# Mutating a minibinder against YceD

The target is the large ribosomal RNA subunit accumulation protein YceD from Candidatus Nitrosacidococcus, or possibly one domain of it.

Target sequence: MLAYLPNEISPWQLIKSSSTLEGEILFTNMPRVITDKEVLNKTGSVWADLKFGYDNKGIPIIQGSIRANVYFTCQRCLQPMDTEISSKIALCLVYEDTNIDQYDKLLYEPIACNAIDNLFLWDLIEDELLLSFPIAPKHMQQSNCLSEKISSIRNLNNT

Starting minibinder sequence: DAYLESRYRFFANRLEKFLNGVAELLKKLKSGEEKSELIELAAKQAIKYIKIMEYIAEKIKKQ

Co-folded model of the target and the binder:
Amino acid sequence: MLAYLPNEISPWQLIKSSSTLEGEILFTNMPRVITDKEVLNKTGSVWADLKFGYDNKGIPIIQGSIRANVYFTCQRCLQPMDTEISSKIALCLVYEDTNIDQYDKLLYEPIACNAIDNLFLWDLIEDELLLSFPIAPKHMQQSNCLSEKISSIRNLNNT
Amino acid sequence: DAYLESRYRFFANRLEKFLNGVAELLKKLKSGEEKSELIELAAKQAIKYIKIMEYIAEKIKKQ
């Protein structure tokens, strides 16, 4: 399945048509991810699943999730580690002159977007991915750092 | 323009909520060592919010 997410979308049009966007964005299309020295897998991607529409109260929303596998250097053993990242997206669209303080009680975060404006989806998803990066990536168990990862690296180098 | 400003405020609001949550958790912790560790992790997470907000602010300046 080689579905790629578009970079530029018209969120109000997608909401009015109750559209779904599902697909991947390559790390090479994410300038802050591709230049991050901590990210080891420059050929990776993020998968996103976004639903556009109105909730049961008529609020215009974008809901979904992102997930990615990002390789970082373990801060304990200094070997590569595969990190599965997932995050939720829950946004509501507001017009630019809306008082967003009244939206503190909603399940969604408000974002201003006029009816004819476009939203740059790749930057939005890149923001969420970067925010979800682990602070100090470490293997969950020390035994996974020392014995198993050393053996795996030796086997890769011999093949 | 209003879109980028709302994204900036979006991450600023998330940072504020995160820091308030850290402050509440600090009140519940009894060990000074646990408090110090939480403060270090919270600072590193806050820097990630600030870097995203800085990136958005730079895009606003280019308009």

All structures and binding effects described here are computed, not measured.

## Lys48→Arg

Lys48→Arg is evaluated for its effect on binding, and the prediction is neutral. Lys48, on the binder's second helix, lies against target Leu131 and hydrogen-bonds to the backbone of target Phe133. Arginine keeps that bond, adds one to the Pro134 backbone and shifts its packing to Phe133 and Ile135. Either long, positive side chain appears to suit this loop, and the parent keeps lysine.

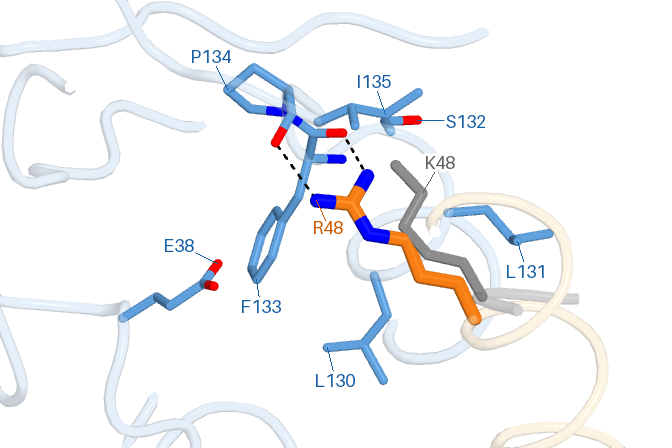
Lys48→Arg beside target Leu131, Phe133, Pro134 and Ile135, with the old side chain gray, the new one orange and target residues blue. Dashes in these pictures mark polar contacts in a single prediction; the description keeps to bonds found in a majority of the models.

## Tyr49→Thr

Tyr49→Thr is predicted to weaken affinity. The tyrosine, on the second helix, rests against target Leu131, which threonine only grazes. The shorter side chain probably leaves this nonpolar surface less well covered.

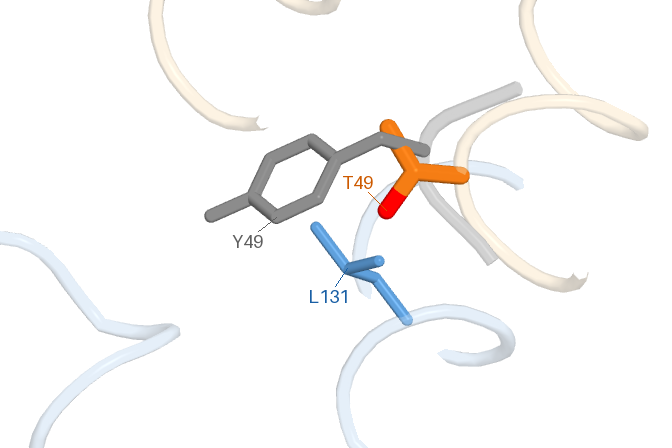
Tyr49→Thr beside target Leu131.

## Lys48→Asp

The Lys48→Asp mutant looks like a worse binder than the parent in the model. Aspartate scarcely reaches target Leu131 and loses the bond to the Phe133 backbone, plausibly because a short carboxylate cannot donate a hydrogen bond to a carbonyl. The binder shifts, bringing its Arg14 to target Asn158 and its Phe18 to target Ile150 and Ile153, but these contacts do not compensate.

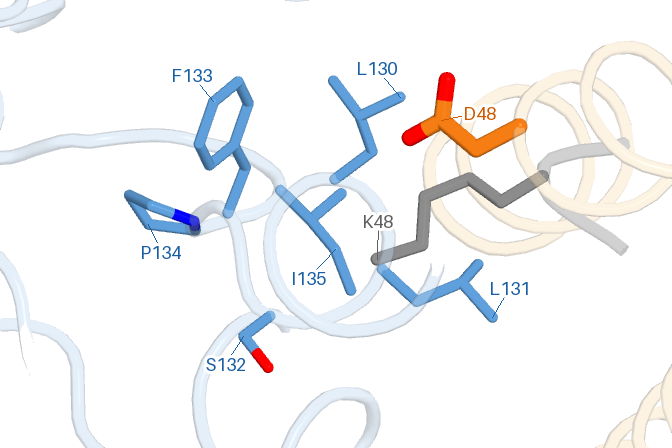
Lys48→Asp beside target residues Leu130 through Ile135.

## Leu41→Ile

For the Leu41→Ile mutant, we would expect binding on par with the parent's. Leucine, on the second helix, just brushes target Ile135, whereas isoleucine packs against Ile135, Leu146, Ser147 and Ile150. Binder Phe18 also meets target Ile150 and Ile153, and binder Leu25 meets Ile153. The contacts do not explain why this extra packing brings no gain, and Leu41 stays.

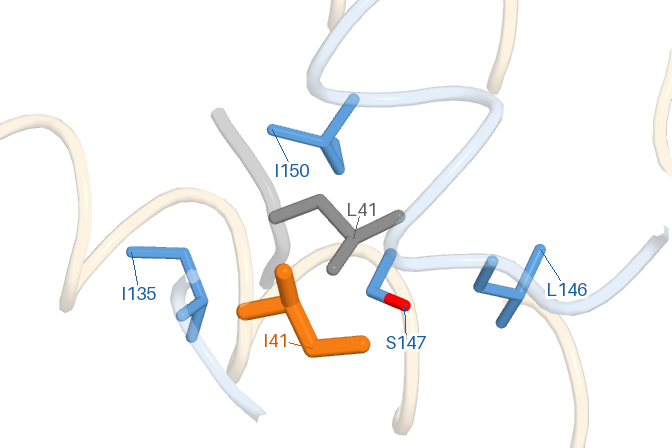
Lys48's helix neighbor Leu41, mutated to Ile, beside target Ile135, Leu146, Ser147 and Ile150.

## Lys48→Ser

For Lys48→Ser, the computed verdict on binding is unfavorable. Serine loses the bond to the target's Phe133 backbone and makes only glancing contact with Leu131. The binder again shifts, with its Arg7 settling against target Leu124. Since serine is uncharged, aspartate's negative charge is unlikely to be the whole problem at this position: both residues seem too short.

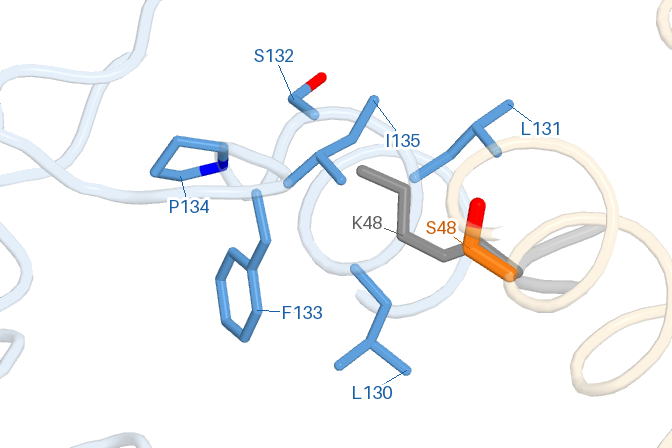
Lys48→Ser beside target residues Leu130 through Ile135.

## Ser6→Asn + Lys48→Gln

Together, Ser6→Asn + Lys48→Gln lower the predicted affinity. Ser6, on the binder's first helix, nestles against target Ile111 and Ala112 and hydrogen-bonds to the Ala112 backbone. Asparagine contacts target Ile100 and Ala112 without that bond. Gln48 merely skims target Leu130, Leu131 and Phe133, also losing its backbone bond. Either loss could be responsible.

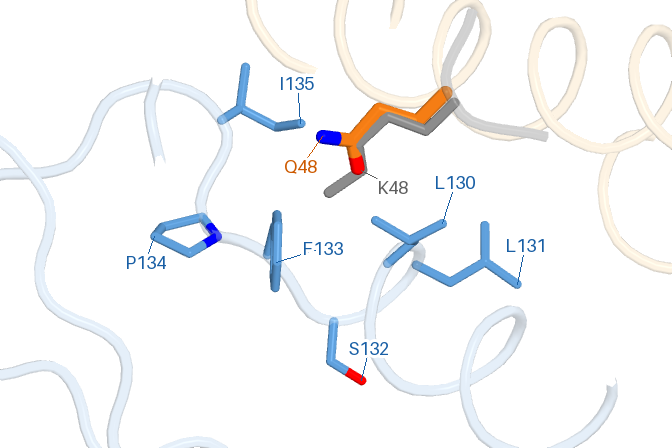
Lys48→Gln beside target residues Leu130 through Ile135.

## Arg9→Lys

The modelled Arg9→Lys mutant looks like neither a better nor a worse binder than the parent. Arginine, on the first helix, leans on target Ile100, while lysine finds no lasting partner. That contact evidently contributes little, and the parent is unchanged.

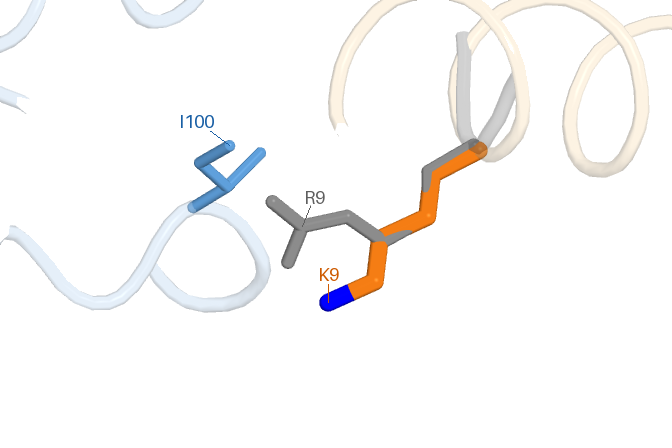
Arg9→Lys beside target Ile100.

## Phe11→Tyr

For the Phe11→Tyr mutant, we would expect stronger binding than the parent's. Phenylalanine, on the first helix, packs against target Asp127 and Leu131. Tyrosine preserves this packing and adds a hydrogen bond to Asp127, while binder Tyr55 gains packing against target Asp123. The likely benefit is a hydroxyl placed beside a carboxylate at no cost to the ring's fit. This mutant becomes the parent.

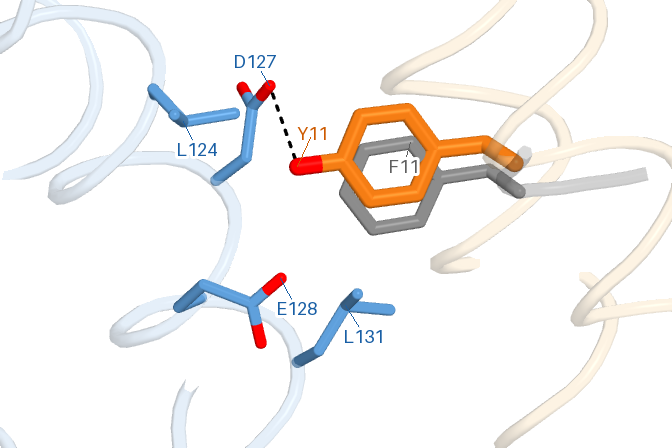
Phe11→Tyr beside target Leu124, Asp127, Glu128 and Leu131.

## Arg7→Asn

The predicted effect of Arg7→Asn on binding is strongly unfavorable. Arg7, on the first helix, packs against target Ile111 and forms a salt bridge with Asp127, despite the like charge of target Arg32 nearby. With asparagine, the binder cannot be placed reliably on the target. Arginine's reach and charge probably help anchor the helix.

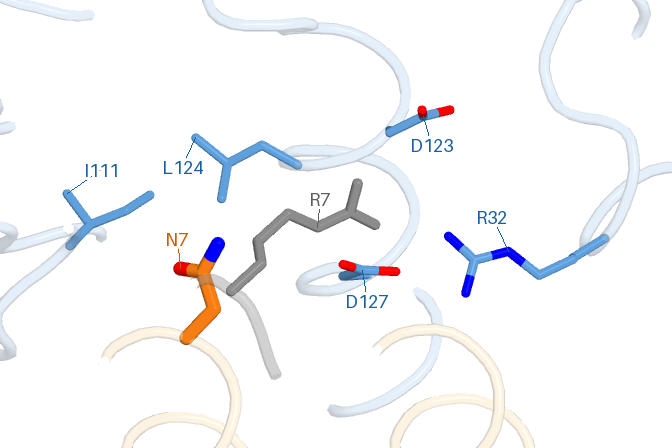
Arg7→Asn beside target Arg32, Ile111, Asp123, Leu124 and Asp127.

## Arg14→Tyr

Arg14→Tyr sharply weakens predicted affinity. Arg14, on the first helix, lies against target Glu109 and pairs with Glu128, whereas tyrosine holds no consistent contact. Binder Phe10, Lys17 and Leu41 also lose their contacts with target Leu91, Glu109 and Ile135, respectively. A neutral ring seems a poor substitute for a positive charge between these glutamates.

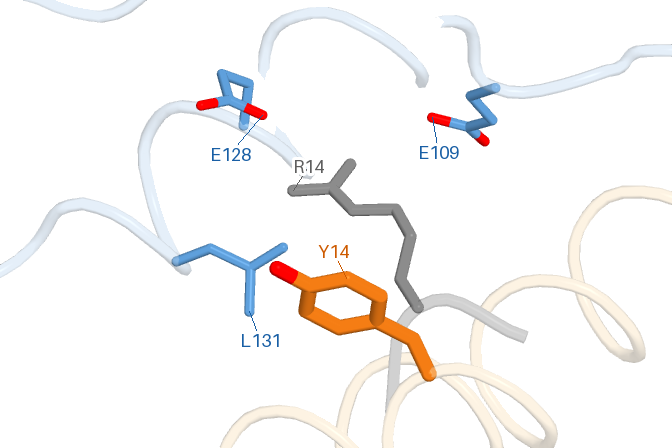
Arg14→Tyr beside target Glu109, Glu128 and Leu131.

## Tyr3→Lys

In the model, Tyr3→Lys looks like a worse binder than the parent. Tyr3, near the start of the first helix, covers target Ile111 and Leu119. Lysine leaves them and only brushes target Ala112, Asp117 and Asn118. Binder Arg7 gains a salt bridge with target Asp123, but this apparently cannot replace the lost hydrophobic packing.

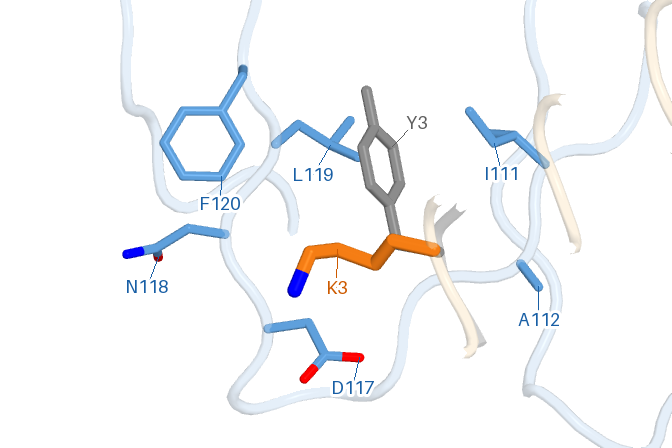
Tyr3→Lys beside target Ile111, Ala112 and Asp117 through Phe120.

## Ile52→Arg

For Ile52→Arg, we would expect much weaker binding than the parent's. Isoleucine, on the second helix, fits against target Asp127 and Leu131, and the mutant yields no trustworthy bound arrangement. Although Asp127 offers an opposite charge, the space probably suits a compact nonpolar residue better than a long charged one.

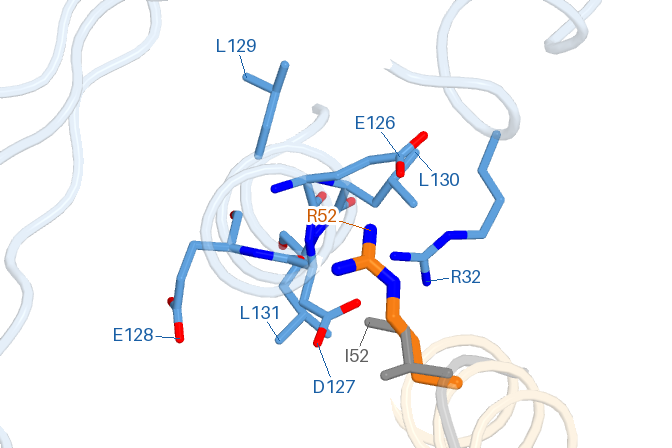
Ile52→Arg, with the mutant laid onto the parent's pose, beside target Arg32 and Glu126 through Leu131.

## Lys17→Arg + Ile52→Val

For Lys17→Arg + Ile52→Val, the computed verdict is favorable. Arg17, on the first helix, keeps lysine's salt bridge with target Glu109 and adds a hydrogen bond to the backbone of target Thr159. Val52 retains isoleucine's packing against target Asp127 and Leu131. Elsewhere, binder Arg7 gains a salt bridge with target Asp123, and binder Lys48 leaves Leu131. Both mutations conserve their chemistry, and neither can be credited alone. Both pass into the new parent.

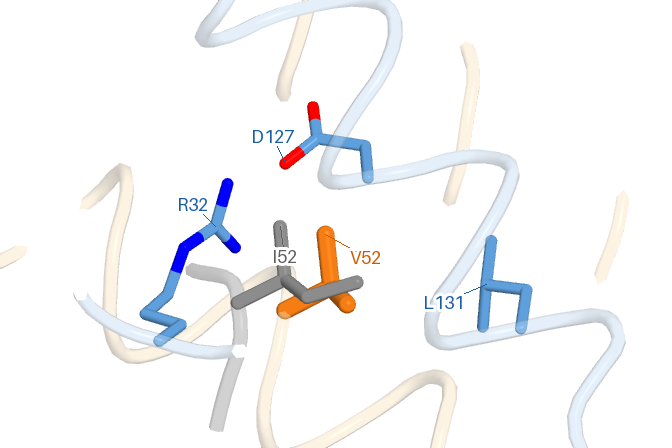
Ile52→Val beside target Arg32, Asp127 and Leu131.

## Phe10→Ile

Phe10→Ile improves predicted affinity. Phenylalanine, on the first helix, contacts target Leu91 and Glu109, while isoleucine keeps only Glu109. Binder Arg14 gains a salt bridge with Glu109 and binder Lys48 packs against target Phe133, although binder Gln45 loses a bond to the target's Leu131 backbone. The smaller side chain may give Arg14 room to pair with Glu109. Ile10 joins the parent.

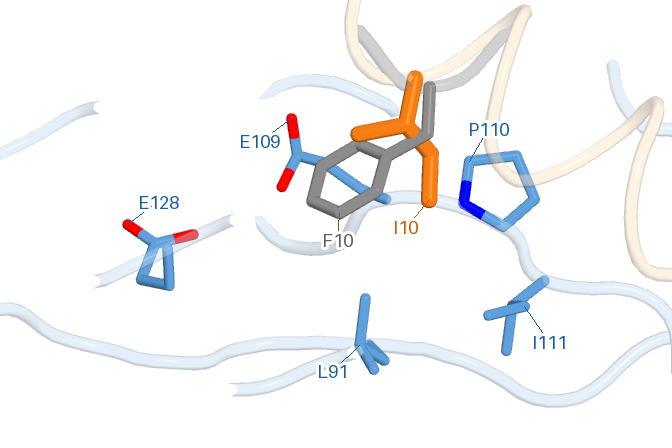
Phe10→Ile beside target Leu91, Glu109, Pro110, Ile111 and Glu128.

## Ser6→Val + Lys48→Gln

The modelled Ser6→Val + Lys48→Gln mutant looks like a far worse binder than the parent. Valine still packs against target Ile111 and Ala112 but has no hydroxyl for the backbone bond. Glutamine gives up lysine's bonds to the target's Phe133 and Pro134 backbone and hardly reaches Leu131. Binder Ala2 also loses target Glu96, and binder Tyr3 and Arg7 lose target Ile111. Both helices appear to loosen, though the blame cannot be divided between the mutations.

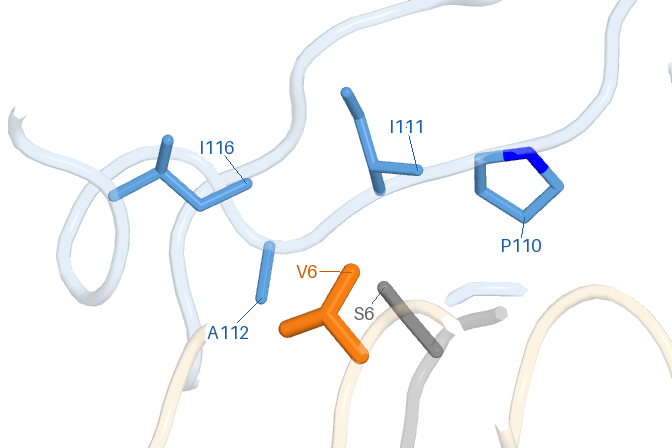
Ser6→Val beside target Pro110, Ile111, Ala112 and Ile116.

## Ser6→Val + Tyr55→Arg

For Ser6→Val + Tyr55→Arg, we would expect binding far weaker than the parent's. In the parent, Ser6 bonds to the target's Ala112 backbone, while Tyr55, on the second helix, packs against target Arg32 and Asp123 and hydrogen-bonds to Asp123. No dependable complex emerges for the mutant. Valine lacks serine's hydroxyl, and arginine might be repelled by Arg32, but these explanations cannot be separated.

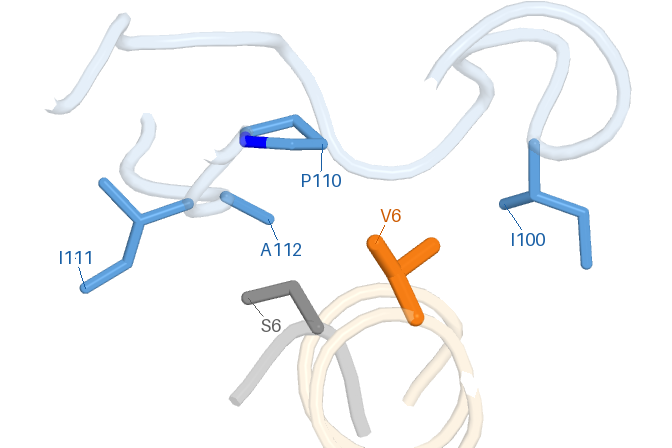
Ser6→Val beside target Ile100, Pro110, Ile111 and Ala112.

## Gln45→Trp

The predicted effect of Gln45→Trp on binding is neutral. At this second-helix position, both residues rest against target Ile135. Binder Lys48 gains a bond to the target's Leu131 backbone but loses its Pro134 bond and its packing against Phe133. The larger ring seems only to redistribute contacts, and Gln45 stays.

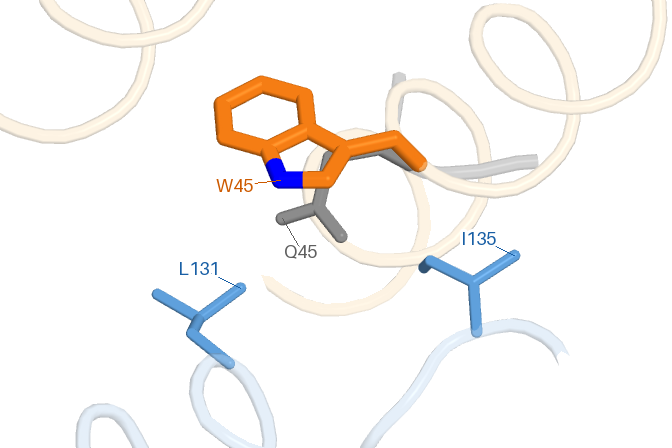
Gln45→Trp beside target Leu131 and Ile135.

## The resulting design

The best design carries Phe10→Ile + Phe11→Tyr + Lys17→Arg + Ile52→Val. It is predicted to bind far better than the starting design, and its interface is modelled with confidence.

Final sequence: DAYLESRYRIYANRLERFLNGVAELLKKLKSGEEKSELIELAAKQAIKYIKVMEYIAEKIKKQ

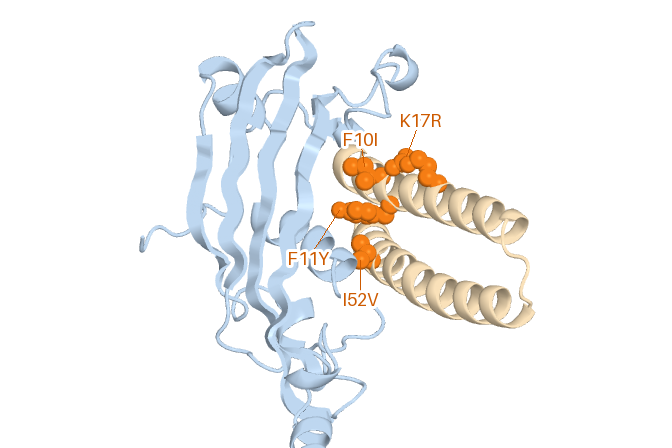
The whole final complex, with the target pale blue, the binder pale orange and side chains that differ from the start as orange spheres.

## What YceD wants from a binder

The predictions favor long, positive side chains facing the target's acidic residues. Binder Arg7 pairs with target Asp123 and Asp127, Arg14 with Glu109 and Glu128, and Arg17 with Glu109. The neutral replacements tried at 7 and 14 are very costly. Binder position 48 does best with lysine or arginine, which reach the target backbone around Phe133; short residues are to be avoided there.

Nonpolar packing complements these charges. The models favor tyrosine at binder position 3 over target Ile111 and Leu119, and at 49 over target Leu131. Tyrosine at 11 both covers Leu131 and bonds to target Asp127. Position 52 suits a compact hydrophobic residue, with arginine strongly disfavored, and position 10 prefers isoleucine to phenylalanine.

Binder Ser6 and Tyr55, which hydrogen-bond to target Ala112 and Asp123, are prudent to keep, although the evidence comes only from double mutants. The mutations tried at 9, 41 and 45 make little difference, so additional contact alone is no assurance of stronger predicted binding.